The nanobody covers a patch of its target made up of a strand, the loop that follows it, and a helical stretch running toward the end of the chain. The target is a DUF2007 domain-containing protein from the Terrabacteria group, possibly just one domain of it. Every structure and binding outcome here is computed rather than measured.

Target sequence: MARPKTLVAAAEFDDRSQAEEAWALLNDAGIPANVETDPGPLGRRVVSRVFVHRRDLDEAQRVLTPYVTGLG

Starting nanobody: QVQLVESGGGLVQAGGSLRLSCAASERLSRNYVVGWFRQAPGKEREFVAAIILVFERTDYADSVKGRFTISRDNNKNTISLQMNSLKPEDTAVYYCAAARYTGGSRDPEDYDHWGQGTQVTVSS

This is the structural model for those sequences.
């Protein structure tokens, strides 16, 4: 099913658990979000993306910045 | 240790275009920032552009906005800088740099890994 055009990826992670933590932070901030993980073919890296409404993109990235800078 | 190698520099007429590439010796994780800086003779190194990989968010110096585009190549460990509408004032050695993202992108002191540089010369 095609994703609505108003949803955009706010962040991309190599680990799904990081995308889920990001989702939780967005949820706590009142920003609706979805986590989607692309199934990769053999030999391709899996990417987990956190989607938000386009109007929330800047706020979502601001909320996620402390989380992202704390990743080691 | 990450090693960065720039390529794509050269001599071009004013108004022309060049595409620089920054090849990393290993795949950079999403929590990295990659920046381009430049230094003309007798001047300080200055910020040109950066991309924050986790956000795919770009930042540009005012002097290059609308003319330069930073991007990540999907099939390579490379970050590219497309330079259009080049001016003689763009003449410099261009450096690729990378670090784990700590909230900023413009300060060269925040970057841990540096390439050797590639010369860009724009003739009038």
């Amino acid at each position: 099913m095609a994703r609505p055009k108003t949803l955009v990826a706010a962040a991309e992670f190599d680990d799904r658990s990081q995308a889920e933590e990001a989702w939780a932070l967005l949820n706590d901030a009142g920003i609706p979000a979805n986590v989607e993980t692309d199934p990769g073919p053999l030999g391709r890296r899996v990417v987990s993306r956190v989607f938000v409404h386009r109007r929330d993109l800047d706020e979502a990235q601001r909320v996620l910045t402390p989380y992202v800078t704390g990743l080691g | 240790q990450v090693q960065l190698v720039e390529s794509g520099g050269g001599l071009v007429q004013a108004g022309g275009s060049l595409r620089l590439s920054c090849a990393a010796s290993e795949r950079l994780s999403r929590n990295y920032v990659v920046g381009w800086f430049r230094q003309a003779p007798g001047k300080e190194r200055e910020f040109v552009a950066a991309i924050i990989l986790v956000f795919e968010r770009t930042d540009y110096a005012d002097s290059v906005k609308g003319r330069f585009t930073i991007s990540r190549d999907n099939n390579k460990n490379t970050i590219s800088l497309q330079m259009n509408s080049l001016k003689p004032e763009d003449t410099a050695v261009y450096y690729c740099a990378a670090a784990r993202y700590t909230g900023g992108s413009r300060d060269p002191e925040d970057y841990d890994h540096w390439g050797q540089g590639t010369q860009v010369t724009v003739s009038s």

Numbering runs sequentially along each chain and follows no antibody scheme. Swaps are always in the binder, and each candidate is made from the current lead and compared with it.

## Positions 54 and 57

I need a binder at least as good as the starting design. Does V54H+R57T clear that bar? No, it is predicted to fall far short.

In the starting CDR2, V54 pairs its backbone with target E12 and rests against F13 and V68, while R57 forms a salt bridge with target D58 and a hydrogen bond to Q61. The candidate has no reliable placement. Polar histidine may suit that greasy spot poorly, and threonine cannot supply arginine's charge.

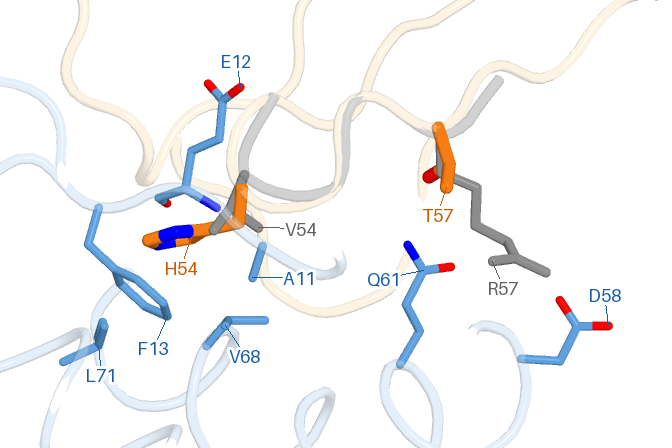
V54H+R57T near target E12, F13, D58, Q61 and V68, with old side chains gray, new ones orange and target residues blue. In every panel, a dashed line is a polar contact in that particular model; only those that persist from model to model count as bonds in the text.

## Position 102

What's the verdict on T102R? Favourable: predicted binding improves.

This CDR3 position only grazes target T69, whether it holds threonine or arginine. Added positive charge might suit a fairly acidic target, but the contacts don't explain the gain. T102R is carried forward.

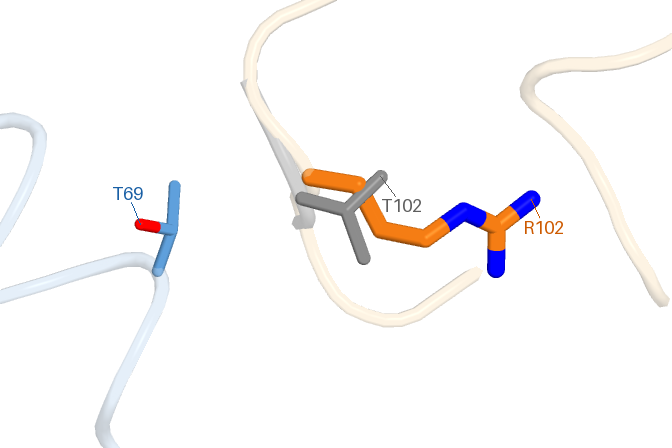
T102R beside target T69.

## Positions 31, 56 and 102

Is this binder improved by N31F+E56G+R102V? It appears not; modelled binding is much worse.

No dependable complex emerges. Phenylalanine cannot make the hydrogen bond from CDR1's N31 to the backbone of target L71. Glycine removes the side chain lying against target E12 and may loosen CDR2, while valine replaces the newly gained arginine. Any of these could contribute.

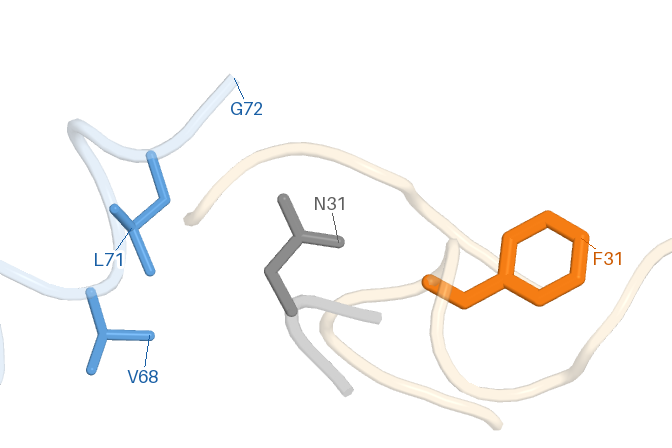
N31F, laid onto the earlier design's pose, near target V68, L71 and G72.

## Positions 27, 54 and 55

Does R27D+V54I+F55M at least match the current lead? No, the prediction puts it far behind.

Binder R27 lies against target R45, so aspartate looks like a cure for charge repulsion, yet the candidate finds no convincing pose. The other swaps reshape the hydrophobic centre, where binder F55 nestles among target A11, Q61, L64 and V68. Losing that ring's fit could mask any benefit at position 27.

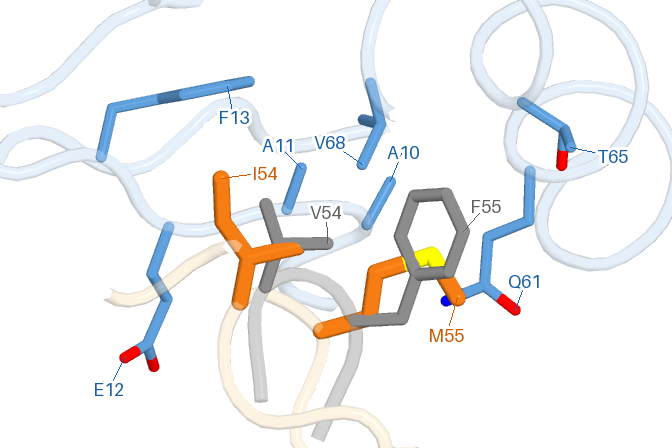
V54I and F55M, laid onto the earlier design's pose, near target A11, F13, Q61 and V68.

## Positions 100 and 103

What's the verdict on R100Y+G103Q? Unfavourable, with weaker predicted binding.

In CDR3, tyrosine settles against target G72, which the lead's arginine only brushes, but glutamine loses glycine's light touch on target T69. Binder N31 also trades its hydrogen bond to target L71 for simple packing. The extra contact at position 100 does not secure an overall gain.

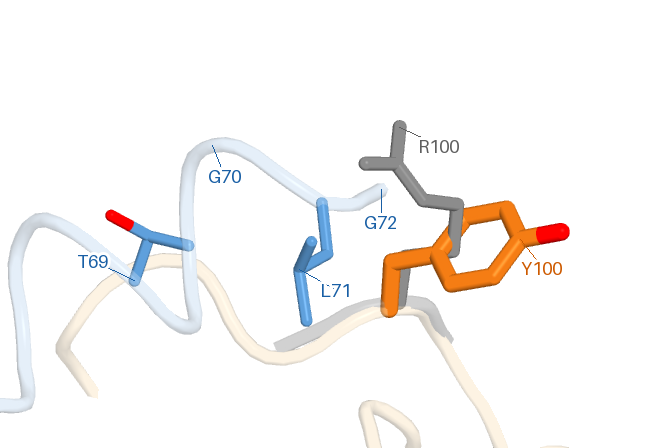
R100Y near target T69, G70, L71 and G72.

## Position 52

Is this binder improved by I52L? It appears not; computed binding drops sharply.

This CDR2 isoleucine has no lasting contact with the target, yet with leucine the complex becomes uncertain. A shifted branch point might alter how the loop is supported, though the contacts offer no explanation.

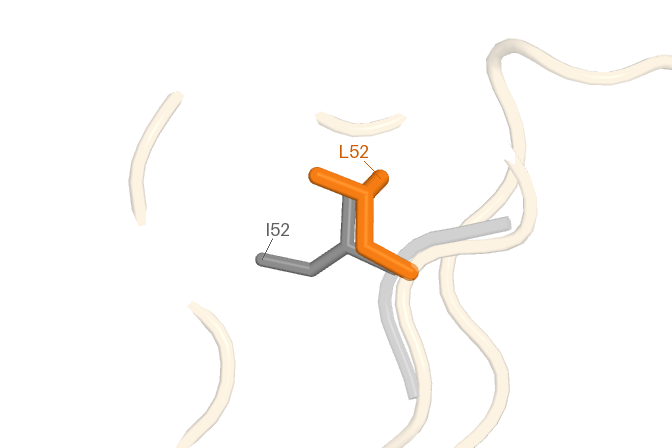
I52L, laid onto the earlier design's pose, with no target residue close enough to draw.

## Positions 57, 101 and 103

Can R57N+Y101F+G103E hold its own against the current lead? No, it is predicted to be far weaker.

Binder R57 hydrogen-bonds to target Q61, Y101 leans on target T69, and G103 skims that same threonine. The candidate shortens the first, removes a hydroxyl from the second and puts an acid at the third. With no trustworthy pose, their effects can't be separated.

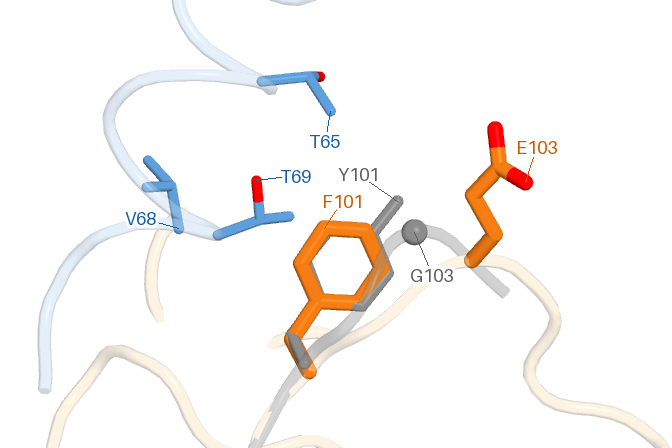
Y101F and G103E near target T65, V68 and T69.

## Position 100

What's the verdict on R100T? Neutral: predicted binding is about the same.

Threonine sits against target G72, where arginine made only glancing contact, while binder N31 loses its hydrogen bond to target L71. These changes may offset each other, and a long, charged side chain seems unnecessary here. The current lead stays.

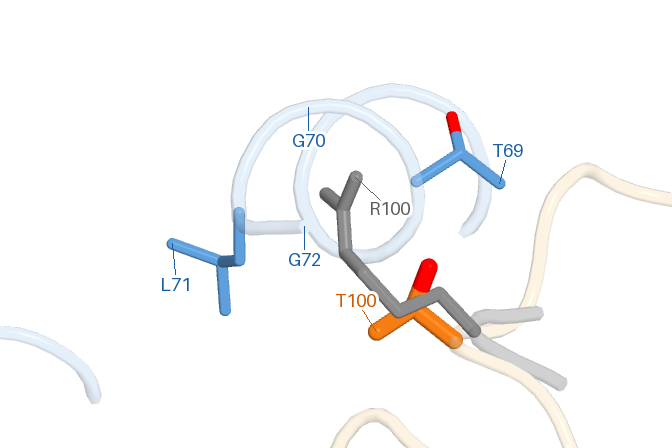
R100T near target T69, G70, L71 and G72.

## Positions 31, 54 and 101

Is this binder improved by N31I+V54M+Y101L? It appears not; expected binding is much poorer.

The candidate cannot be placed with confidence. Isoleucine cannot repeat N31's hydrogen bond to target L71, methionine is longer than the valine against target F13 and V68, and leucine removes the ring beside target T69. Being hydrophobic may not be enough when the shapes differ.

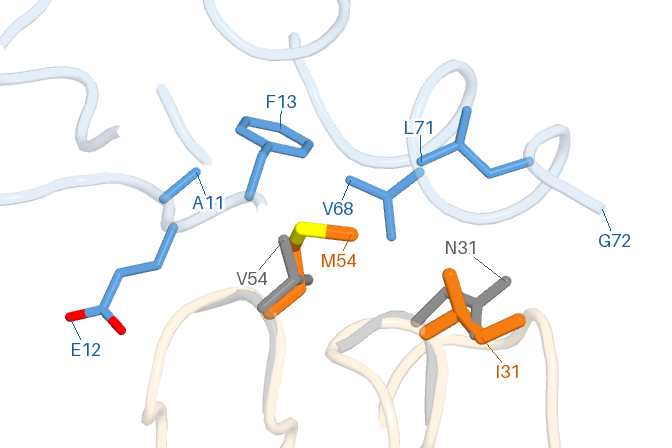
V54M and N31I, laid onto the earlier design's pose, near target F13, V68, L71 and G72.

## Position 103

I need something no worse than the current lead. Does G103I qualify? No, it falls far short in the prediction.

Glycine makes only slight contact with target T69, but replacing it is enough to leave the pose unresolved. CDR3 may need glycine's small size or backbone freedom, which would also fit the setbacks with glutamine and glutamate here.

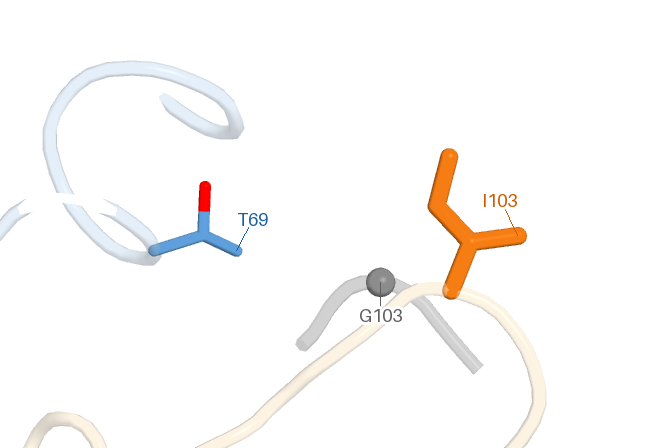
G103I beside target T69.

## Positions 29 and 30

What's the verdict on S29T+R30N? Favourable, with stronger modelled binding.

In the lead's CDR1, R30 lies across target E12, F13 and D14 and forms salt bridges with both acids. Asparagine instead hydrogen-bonds to the side chain and backbone of E12, while its own backbone bonds to D14. Binder T29 gains a faint contact with D14, and binder E56 stops resting on E12.

Short, well-aligned hydrogen bonds may serve this strand better than flexible salt bridges, although neither swap is tested alone. Both are carried forward.

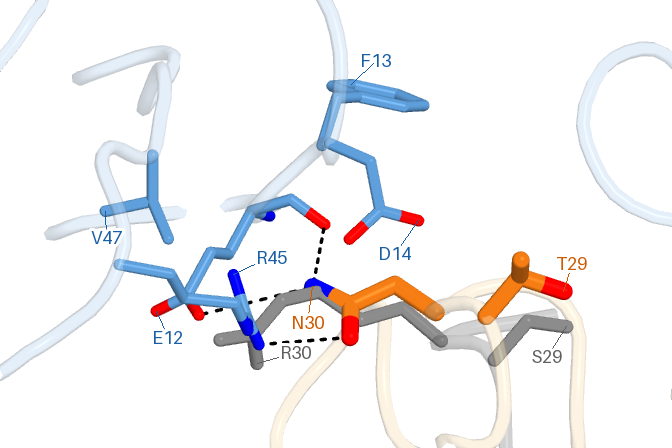
S29T+R30N near target E12, F13 and D14.

## Positions 52 and 56

Is this binder improved by I52L+E56A? It appears not; predicted binding worsens.

Alanine removes the like-charge pairing of binder E56 with target E12, but makes no lasting contact of its own. Position 52 stays clear of the target with either side chain. The contacts don't account for the decline, and leucine's earlier showing makes it unsafe to blame alanine.

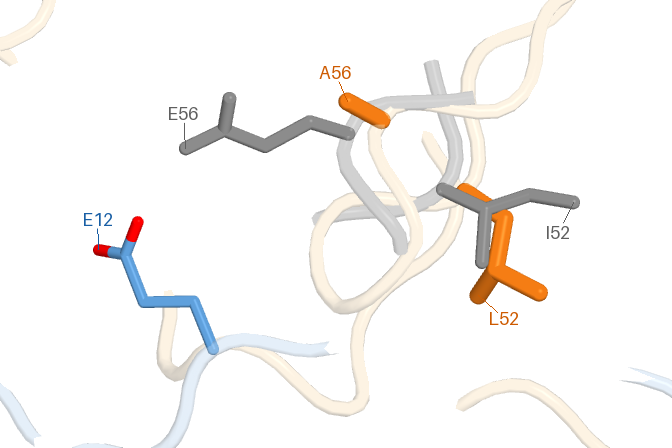
I52L+E56A near target E12.

## Positions 30 and 54

Does N30Q+V54L reach the standard of the current lead? No, it is computed to be far weaker.

Each swap adds just one carbon, yet no reliable pose remains. Binder N30 and V54 both hydrogen-bond to target E12, so longer side chains may upset their close fit along the strand.

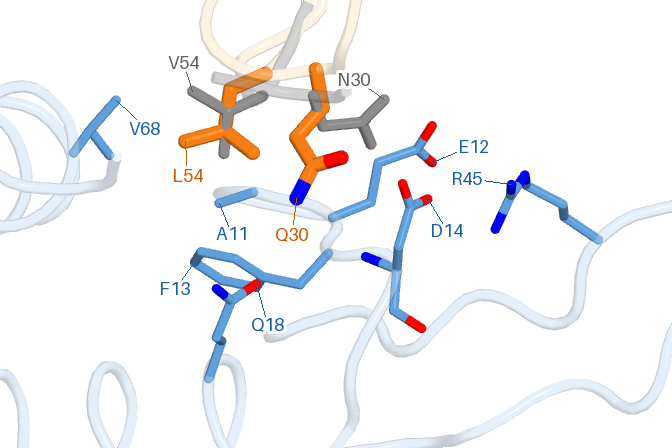
N30Q+V54L near target E12, F13, D14 and V68.

## Positions 52, 53 and 100

What's the verdict on I52L+L53T+R100T? Favourable: binding is predicted to improve.

L52 still makes no steady contact, while T53 now brushes target E12. T100 stays against target G72 without arginine's hydrogen bond to its backbone. Elsewhere, binder T29 settles onto target D14, F55 reaches target T65, and E56 gains a salt bridge with target R49.

CDR2 may be seated better, with the smaller T53 accommodating L52, but no swap can take sole credit. Since I52L also appears in weaker candidates, its effect seems to depend on context. All three are carried forward.

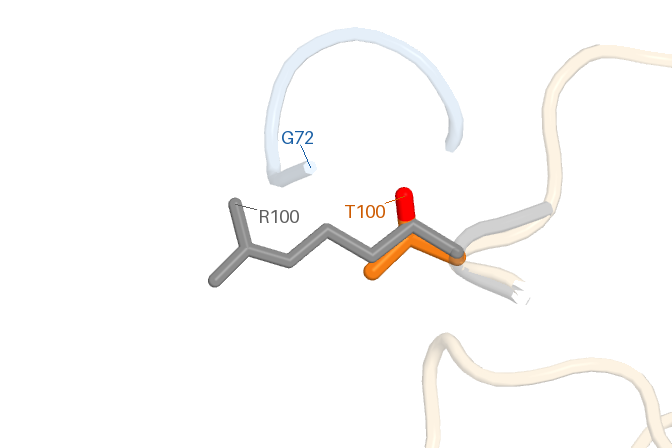
R100T beside target G72.

## Positions 30 and 56

Is this binder improved by N30E+E56L? It appears not; modelled binding is far weaker.

Glutamate at 30 touches target F13 and D14 and bonds to the D14 backbone, but loses the hydrogen bonds to E12 and brings negative charge close to D14. Binder T29 loses its hold on D14 too. Leucine at 56 rests against target E12 but gives up the salt bridge to R49. Both swaps plausibly cost useful polar contacts.

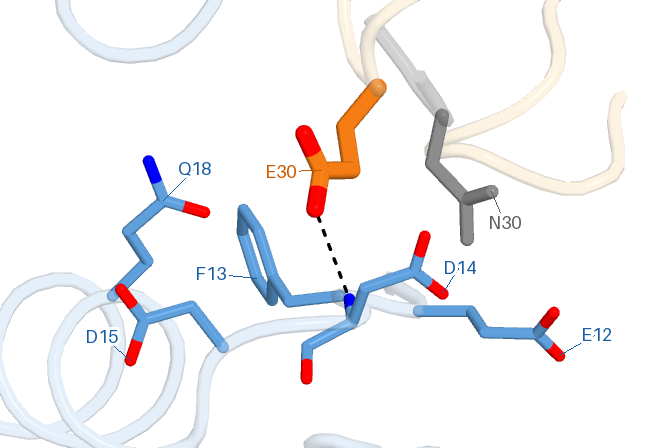
N30E near target E12, F13 and D14.

## Positions 30 and 56 again

Is N30R+E56G at least as good as the current lead? No, it is expected to be much worse.

Arginine, the original residue at 30, displaces the asparagine bonded to target E12 and D14, and glycine cannot bridge to target R49. The pose becomes uncertain. Earlier leads tolerate R30, so its return may not be the whole explanation.

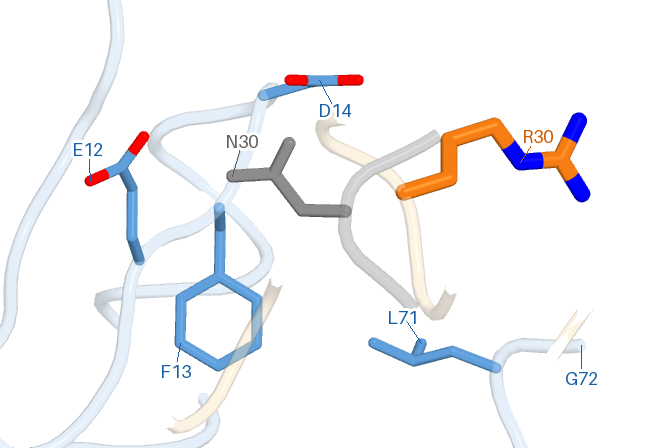
N30R near target E12, F13 and D14.

## Position 107

What's the verdict on D107S? Neutral, with predicted binding essentially unchanged.

Neither aspartate nor serine at this CDR3 position keeps any contact with the target, which probably explains why removing the charge matters little. The current lead keeps D107.

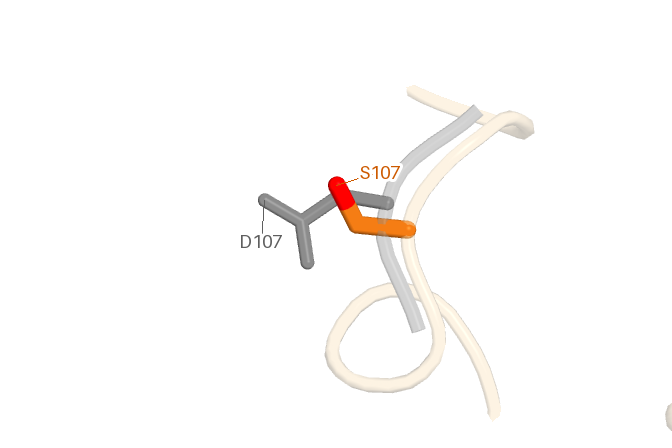
D107S, with no target residue close enough to draw.

## Positions 30, 31 and 53

Is this binder improved by N30S+N31F+T53L? It appears not; predicted binding falls steeply.

No credible pose is found. Serine may be too short to reproduce N30's bonds to target E12, and phenylalanine may crowd target L71, where N31 rests. Restoring leucine at 53, near target E12, also reverses part of the last improvement.

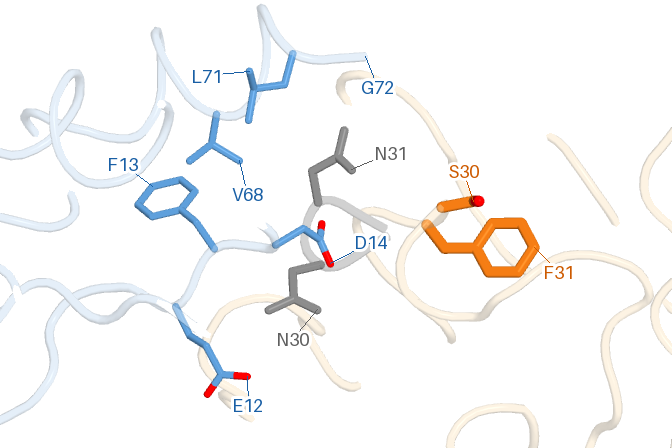
N30S and N31F, laid onto the earlier design's pose, near target E12, D14 and L71.

## What this target wants

The best design carries S29T+R30N+I52L+L53T+R100T+T102R. It is predicted to bind far better than the start, with a confidently modelled interface.

Final nanobody: QVQLVESGGGLVQAGGSLRLSCAASERLTNNYVVGWFRQAPGKEREFVAAILTVFERTDYADSVKGRFTISRDNNKNTISLQMNSLKPEDTAVYYCAAATYRGGSRDPEDYDHWGQGTQVTVSS

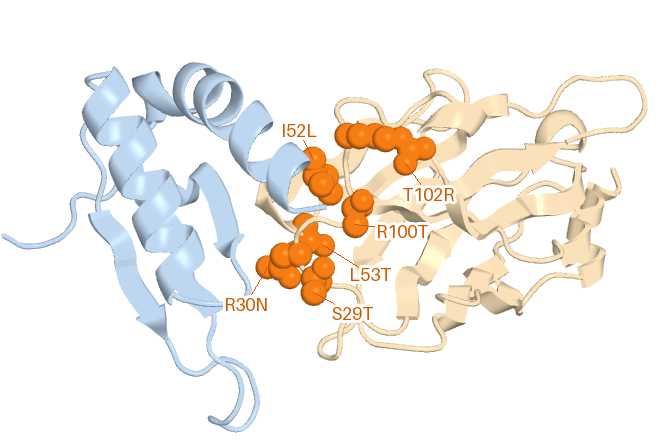
The whole final complex, with the target pale blue, the binder pale orange and side chains that differ from the start shown as orange spheres.

The predictions favor a hydrophobic centre in CDR2: compact V54 against target F13 and V68, its backbone paired with E12, and aromatic F55 among target A11, Q61, L64, T65 and V68. Beside these, binder E56 and R57 supply charges complementary to target R49 and D58. In CDR1, they favor small polar residues, with T29 and N30 along target E12 to D14 and N31 against target L71. In CDR3, Y101 covers target T69, threonine suffices beside target G72, and arginine is preferred to threonine at 102.

The predictions argue against replacing binder G103 or introducing L52 without its accompanying swaps. They also discourage larger side chains at 54, hydrophobic ones at 31, and giving up N30 or E56, although those warnings come from combined swaps and are less certain for any one position.